# Reviewing a minibinder against PtsN

The surface this binder covers is built from helices, with strand and loop residues running alongside them. It offers exposed leucines and isoleucines, small serine and alanine side chains, and several arginines and histidines. It belongs to the PTS IIA-like nitrogen regulatory protein PtsN from Idiomarinaceae.

Target sequence: MNLKDILSPDSTRVAVAENSKKKILELVSQLVAPKLAGVSKADIFASLLQRERLGSTGIGLGIAIPHGRLENAGQPVAALLTLASPVDFDSIDNQPVDIIFALLVPKENPEMHLQTLSAVASQLNQKDCCRALRQAATSAELYEAFTKDYEPNPCN

Starting binder, 66 residues: GPLEIIEFTLTPDDPNFDKAEFNEYIKEELVIIAIQYNLTPDERRELRASGKRLPGGSRTFRLVRQ

Backbone model:
Amino acid sequence: MNLKDILSPDSTRVAVAENSKKKILELVSQLVAPKLAGVSKADIFASLLQRERLGSTGIGLGIAIPHGRLENAGQPVAALLTLASPVDFDSIDNQPVDIIFALLVPKENPEMHLQTLSAVASQLNQKDCCRALRQAATSAELYEAFTKDYEPNPCN
Amino acid sequence: GPLEIIEFTLTPDDPNFDKAEFNEYIKEELVIIAIQYNLTPDERRELRASGKRLPGGSRTFRLVRQ
Repeated sequence: MNLKDILSPDSTRVAVAENSKKKILELVSQLVAPKLAGVSKADIFASLLQRERLGSTGIGLGIAIPHGRLENAGQPVAALLTLASPVDFDSIDNQPVDIIFALLVPKENPEMHLQTLSAVASQLNQKDCCRALRQAATSAELYEAFTKDYEPNPCN
Repeated sequence: GPLEIIEFTLTPDDPNFDKAEFNEYIKEELVIIAIQYNLTPDERRELRASGKRLPGGSRTFRLVRQ
């Protein structure tokens, strides 16, 4: 999975001021809507809320991966944010979130959804990645920090 | 050495929940847990197979590691 294929620099933001789950999901919807031809911002927001209602997408350690599946989306798209102050996201470890990686995928490809989620979660499970994300001062630095190859087990 | 127990329950919010949607949610949570605990392929299979349905549609999972 090539993470550069799902994230655009246009959809990365550092030190975002939004301070509630709802406002963060609204911002994500606004950021990705231009990348999703034929899908409204309202439909994107509804899909994110629908998934969040099943159970929080806060995966712990200050990270959330809000996601949704959309009819008529042609390709997966993402947004990556760091938050100016950590925000309650009802995460499984009860820690507030300061890193948001939002993911929208076509409904027509459930295997791609799980593969994409796995690749994103694996990247965010790497401590060097998260450290670099939290240190980024610009959108370009944030994008580079997330799309960099990290080598947790290089032996062969 | 100490045993590590991974145990969790996923509960539908709505009594009229969409079963297919809930099953996809379960698959997502299993992927996340497998990554966070660095589960081996055998452990991933064991955790998924441990799933039990509870009254009300909840699903509970349990894995004991060495």

The structures and binding outcomes described here are all computational predictions, not experimental measurements.

The starting binder engages the target mainly through its first helix, which presents polar and aromatic residues at one end and aliphatic ones toward the other. Each candidate is made from the best design so far, the incumbent, and compared with it. Substitutions are always in the binder.

## Tyr25 to Leu

Tyr25, on the binder's helix, lies against target Arg51, Leu54 and Gly55 and hydrogen bonds to the Leu54 backbone. With leucine here, the modelled interaction gets much weaker, and the binder has no reliable placement. Leucine is hydrophobic but lacks the ring's reach and its hydroxyl, which may be what this arrangement needs.

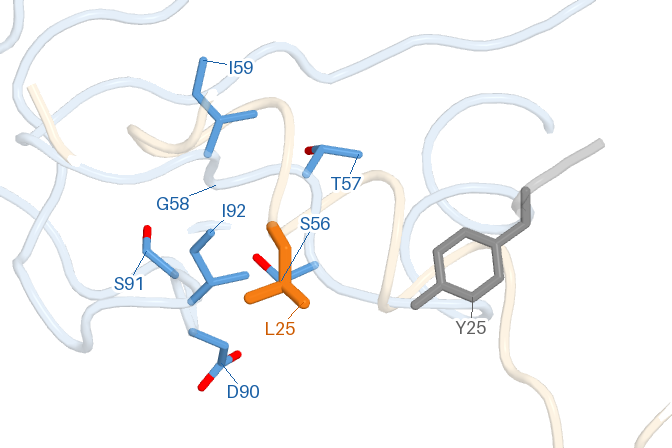
Tyr25 to Leu, overlaid on the earlier pose near target Ser56, Ile59 and Ile92, with the old side chain gray, the new one orange and target residues blue. Each close-up shows one of several predicted models, with close polar atoms joined by dashes; only those that persist from model to model count as bonds in the text.

## Tyr25 to Asp

The next candidate trades the same ring, and its contacts around target Leu54, for a short acid. The modelled interaction weakens sharply, again without a dependable pose. In this otherwise unchanged binder, a negative charge near the target's arginines apparently cannot replace the tyrosine.

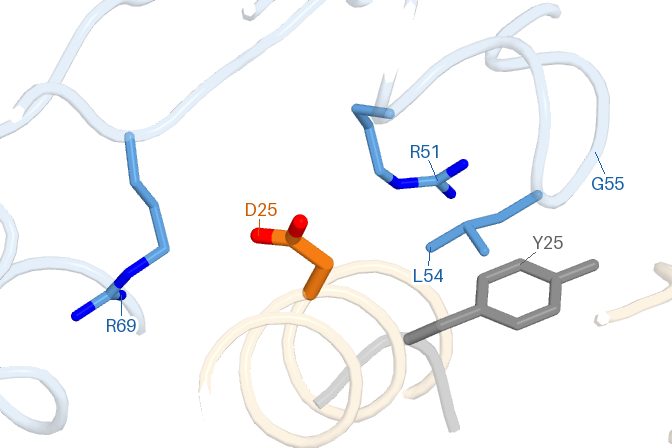
Tyr25 to Asp, with target Arg51, Leu54, Gly55 and Arg69.

## Glu28 to His

Binder Glu28 forms a salt bridge with target Arg51, hydrogen bonds to His67 and His113, and touches Leu117. Histidine makes the modelled interaction far weaker. The pose is too uncertain to read, but removing an acid from among arginine and histidine side chains is a plausible cause.

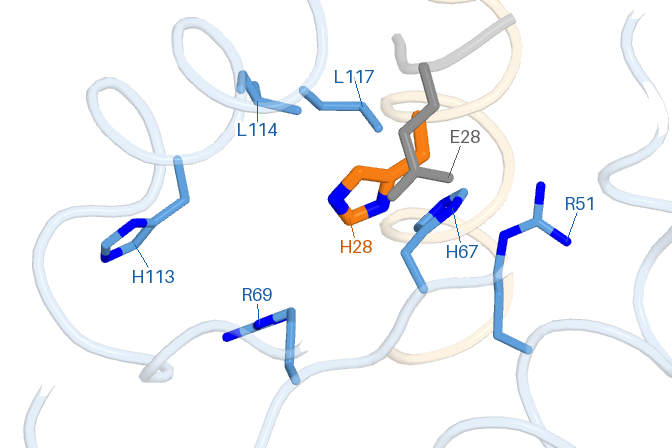
Glu28 to His, with target Arg51, His67, Arg69 and His113.

## Glu24 to Tyr and Glu29 to Arg

Both binder glutamates make salt bridges, Glu24 with target Arg69 and Glu29 with target Arg51. Replacing them together leaves a much weaker modelled interaction and no trustworthy pose. The helix probably becomes too positive for this basic patch, though the two effects cannot be separated. The starting design remains the incumbent.

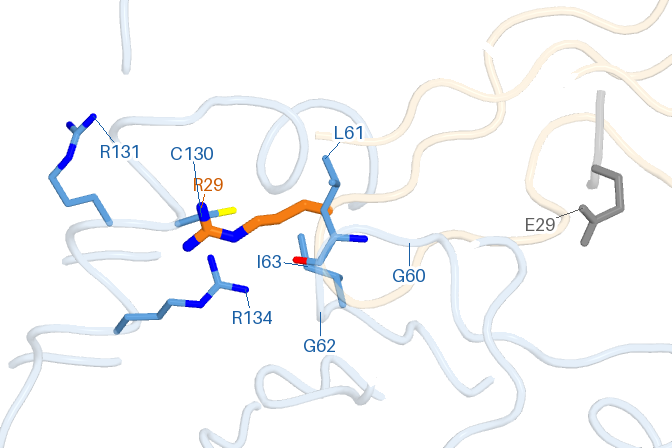
Glu29 to Arg, overlaid on the earlier pose near target Leu61, Ile63, Arg131 and Arg134.

## Glu24 to Arg and Tyr25 to Asp

This candidate reverses the charge of Glu24, the partner of target Arg69, and again replaces the tyrosine lying on target Leu54. The modelled interaction gets much stronger, and this becomes the incumbent.

The binder shifts. Asp25 takes over the salt bridge with target Arg69 while touching Leu54, and Arg24 rests against target Pro110 and, despite their like charges, Arg69. Binder Leu10 settles onto target Leu54 and Gly55, and binder Thr11 gains a backbone hydrogen bond with Leu54. Binder Glu28 gives up target Arg51 and His113, and Glu21 loses target Gln50.

Since Asp25 alone does poorly, its value depends on its neighbor. Moving the acid along by one position may favor the new pose, but Arg24 is never tested alone.

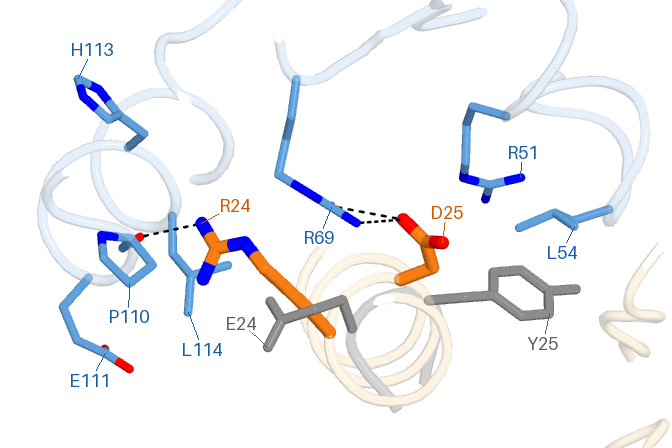
Glu24 to Arg and Tyr25 to Asp, with target Arg51, Leu54, Arg69 and Pro110.

## Phe8 to His and Lys27 to Arg

In the new incumbent, Phe8 on the binder's first strand touches target Ile92, while Lys27 pairs with target Glu111 and leans on Leu114. Changing both weakens the modelled interaction greatly. His8 finds no lasting partner, and Arg27 keeps the salt bridge but leaves Leu114. Either loss of nonpolar contact could be responsible.

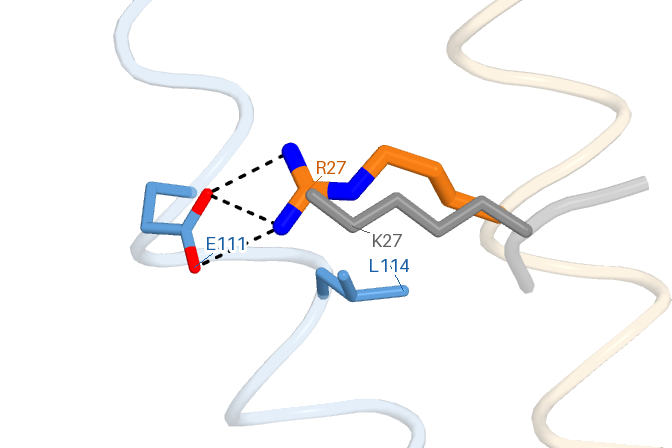
Lys27 to Arg, with target Glu111 and Leu114.

## Leu10 to Val

Leu10, on the same binder strand, covers target Leu54 and Gly55. Shortening it to valine gives a far weaker modelled interaction. Valine only grazes Leu54, and the neighboring backbone hydrogen bond from binder Thr11 disappears. Leucine's length seems to help hold this edge of the binder down.

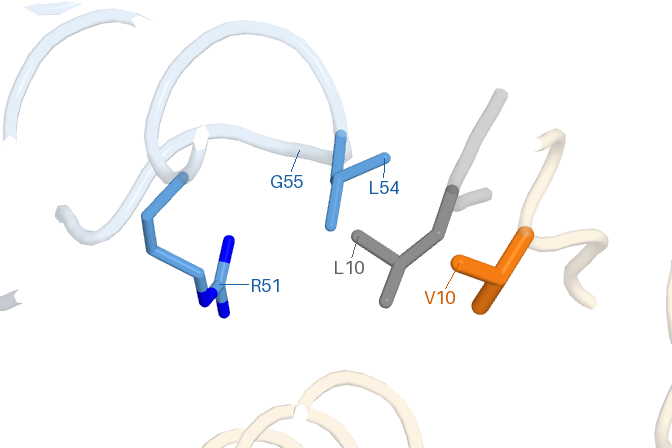
Leu10 to Val, with target Arg51, Leu54 and Gly55.

## Ile35 to Trp

Near the end of the binder's helix, Ile35 sits against target Ser118, Ala121 and Ser122, its backbone hydrogen bonded to Asn125. The modelled interaction is much weaker with tryptophan. The ring touches Ala121, Ser122 and Asn125, but the pose shifts, and binder Thr11 and Phe22 lose target Leu54. The likely problem is too much bulk against a target helix, with effects reaching across the interface.

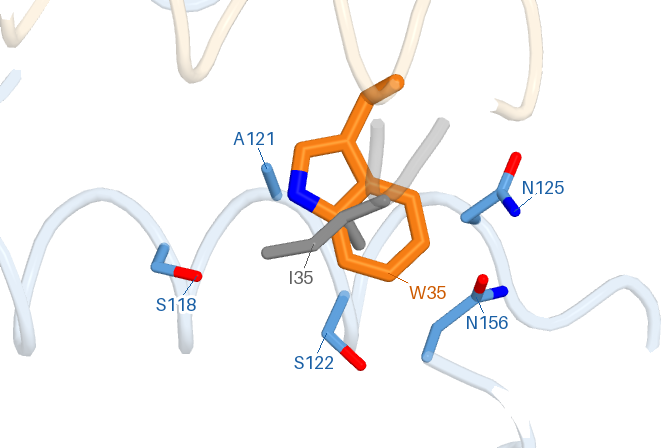
Ile35 to Trp, with target Ser118, Ala121, Ser122 and Asn125.

## Glu29 to Gln

Binder Glu29 forms a salt bridge with target Arg51, and glutamine keeps its shape without the charge. The modelled interaction gets stronger, so the substitution joins Arg24 and Asp25 in the incumbent. Gln29 hydrogen bonds to Arg51, and binder Asp25 now touches that arginine too, while binder Arg24 eases away from target Arg69. With acids nearby at binder positions 25 and 28, a neutral partner may suit Arg51 better than another charge.

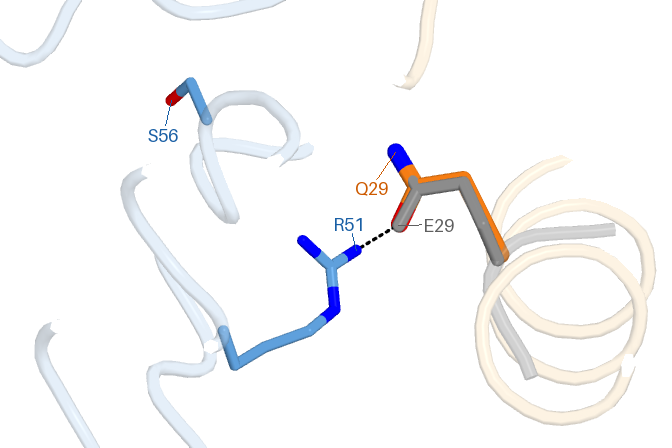
Glu29 to Gln, with target Arg51 and Ser56.

## Glu28 to Phe

Binder Glu28 now pairs with target Arg69 and lies along Leu114 and Leu117. Phenylalanine brings a large weakening of the modelled interaction. The ring touches both leucines as well as target His67 and His113, but the salt bridge is gone. Taken with the histidine result, this suggests that charge matters more here than added contact.

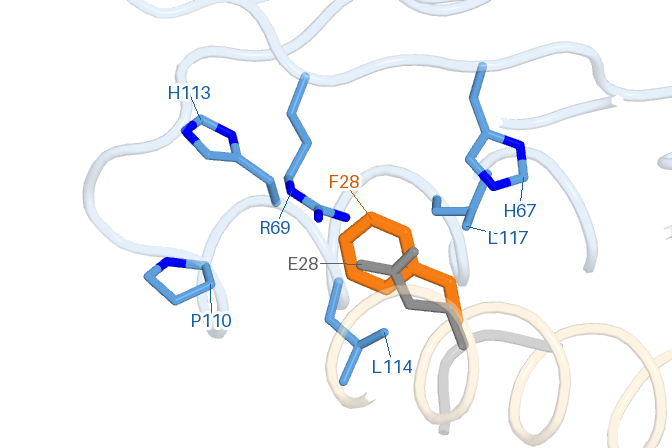
Glu28 to Phe, with target His67, Arg69, His113, Leu114 and Leu117.

## Thr11 to Asn

Thr11, in a binder loop, makes a backbone-to-backbone hydrogen bond with target Leu54. Asparagine leaves the modelled interaction about the same and is not kept. The bond survives, as might be expected when it does not involve the side chain.

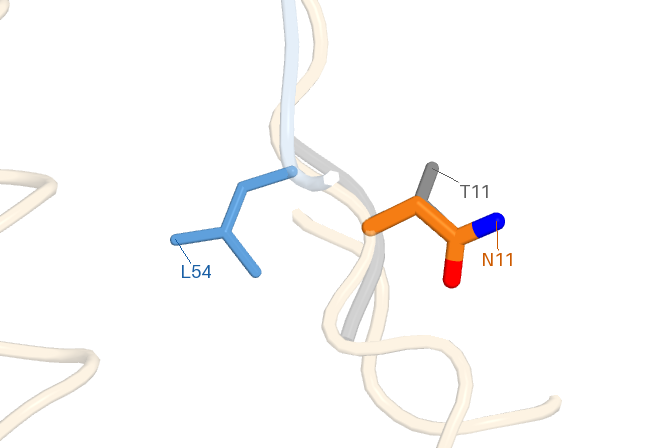
Thr11 to Asn, with target Leu54.

## Asn38 to Asp

Asn38, in the loop after the binder's helix, only brushes target Asn125, Asn153 and Asn156. As aspartate, it makes the modelled interaction much weaker. Asp38 has no persistent partner, binder Phe8 and Ile33 lose target Ile92, and binder Gln36 loses its bond to target Gly60. The faint local contacts do not explain so large an effect.

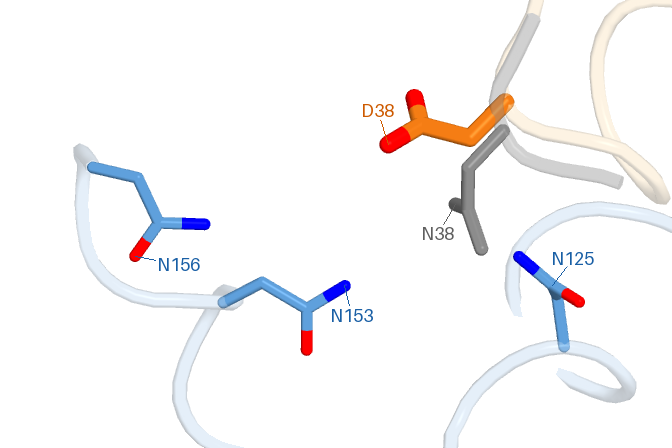
Asn38 to Asp, with target Asn125, Asn153 and Asn156.

## Leu3 to Phe

Leu3, near the binder's N-terminus, has no regular contact with the target. The modelled interaction is essentially unchanged with phenylalanine, which also stays clear of the target. The incumbent stands.

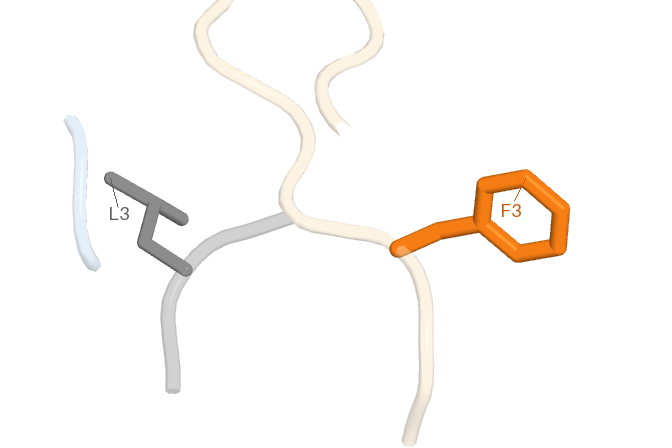
Leu3 to Phe, with the old binder overlaid on the new pose and no target residue near enough to draw.

## Ile32 to Phe

Ile32 on the binder's helix contacts target Ile59 and Leu117. Enlarging it to phenylalanine makes the modelled interaction weaker. The ring keeps both partners and adds target Ile65, His67 and Ala121, while binder Phe8 loses target Ile92. Isoleucine may simply fit better, since touching more residues brings no benefit here.

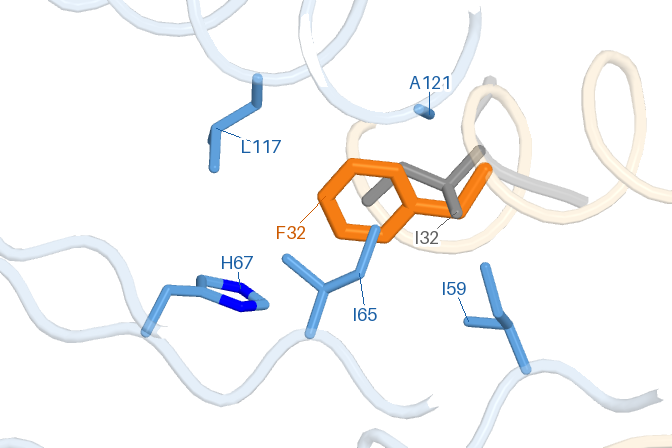
Ile32 to Phe, with target Ile59, Ile65, His67, Leu117 and Ala121.

## Leu3 to Lys and Ile35 to Asp

This candidate puts charges at Leu3, away from the target, and at Ile35, against target Ser118, Ala121 and Ser122. The modelled interaction holds roughly steady, and neither is kept. Lys3 stays out of the interface, while Asp35 retains those neighbors and hydrogen bonds to Ser118. A serine-lined site can plausibly accept a small polar group.

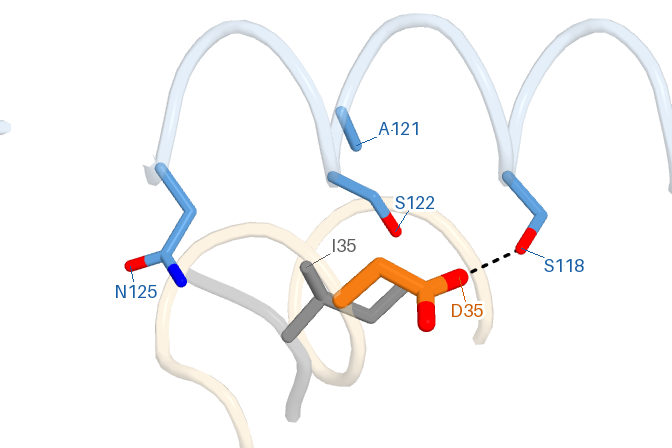
Ile35 to Asp, with target Ser118, Ala121, Ser122 and Asn125.

## Lys19 to Val and Gln36 to Arg

On the binder's helix, Lys19 has no stable target partner, whereas Gln36 touches target Ile59 and hydrogen bonds to the Gly60 backbone. The pair makes little difference to the modelled interaction and is set aside. Val19 remains out of contact. Arg36 bonds to the Ile59 backbone and reaches target Leu61, perhaps offsetting the contacts that binder Tyr37 loses with Ile59 and Ile92.

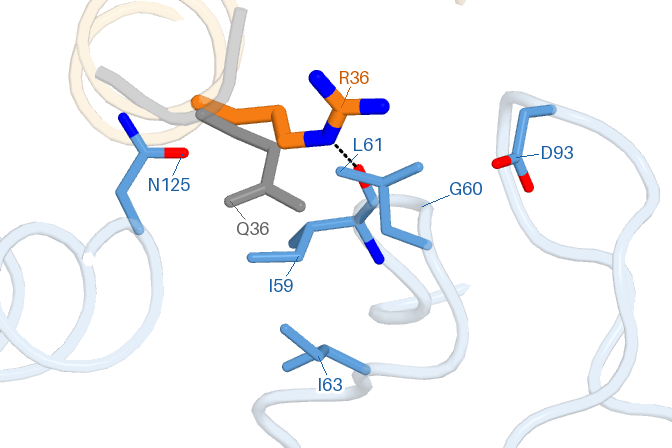
Gln36 to Arg, with target Ile59, Gly60 and Leu61.

## Ile35 to Glu

Here the isoleucine facing target Ser118, Ala121 and Ser122 becomes glutamate. The modelled interaction stays about level, so the incumbent is retained. Glu35 keeps those contacts and hydrogen bonds to Ser118, with its backbone bonded to target Asn125. Alongside aspartate and tryptophan, this suggests a site more sensitive to bulk than to polarity.

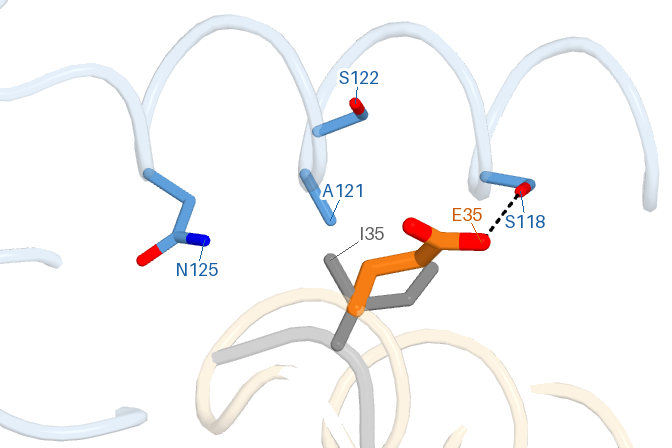
Ile35 to Glu, with target Ser118, Ala121, Ser122 and Asn125.

## The resulting design

The best design carries Glu24 to Arg, Tyr25 to Asp and Glu29 to Gln. Its modelled interaction is much stronger than that of the start, and its interface is predicted with confidence.

Final sequence: GPLEIIEFTLTPDDPNFDKAEFNRDIKEQLVIIAIQYNLTPDERRELRASGKRLPGGSRTFRLVRQ

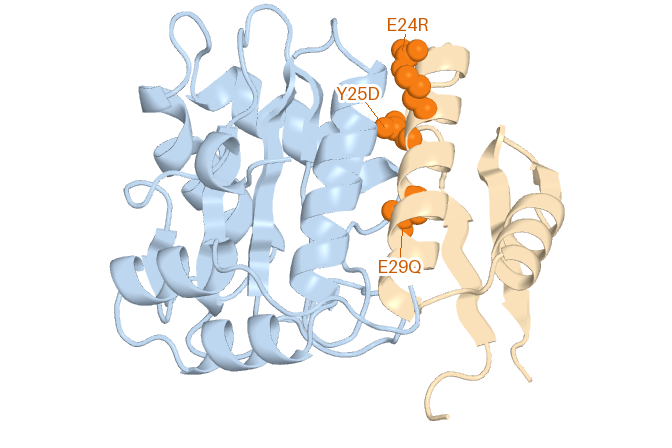
The final complex, with the target pale blue, the binder pale orange and the side chains that differ from the start as orange spheres.

## What PtsN wants from a binder

The predictions favor carefully placed acids facing the target's arginines. Binder Asp25 and Glu28 both pair with target Arg69, although Asp25 is favored only in company with Arg24. Target Arg51 is better served by glutamine than glutamate at binder position 29 in this pose.

Around that polar center, they favor nonpolar side chains of the proper size: binder Leu10 on target Leu54 and Gly55, and binder Ile32 against target Ile59 and Leu117. Binder Phe8 and Lys27 are worth keeping, though they are only tested together. Positions 3, 11, 19 and 36 tolerate the substitutions tried, and position 35 accepts isoleucine or either acid.

The predictions argue against rings at binder positions 28, 32 and 35, a shorter side chain at 10, an acid at 38, and removing Tyr25 from the starting design on its own.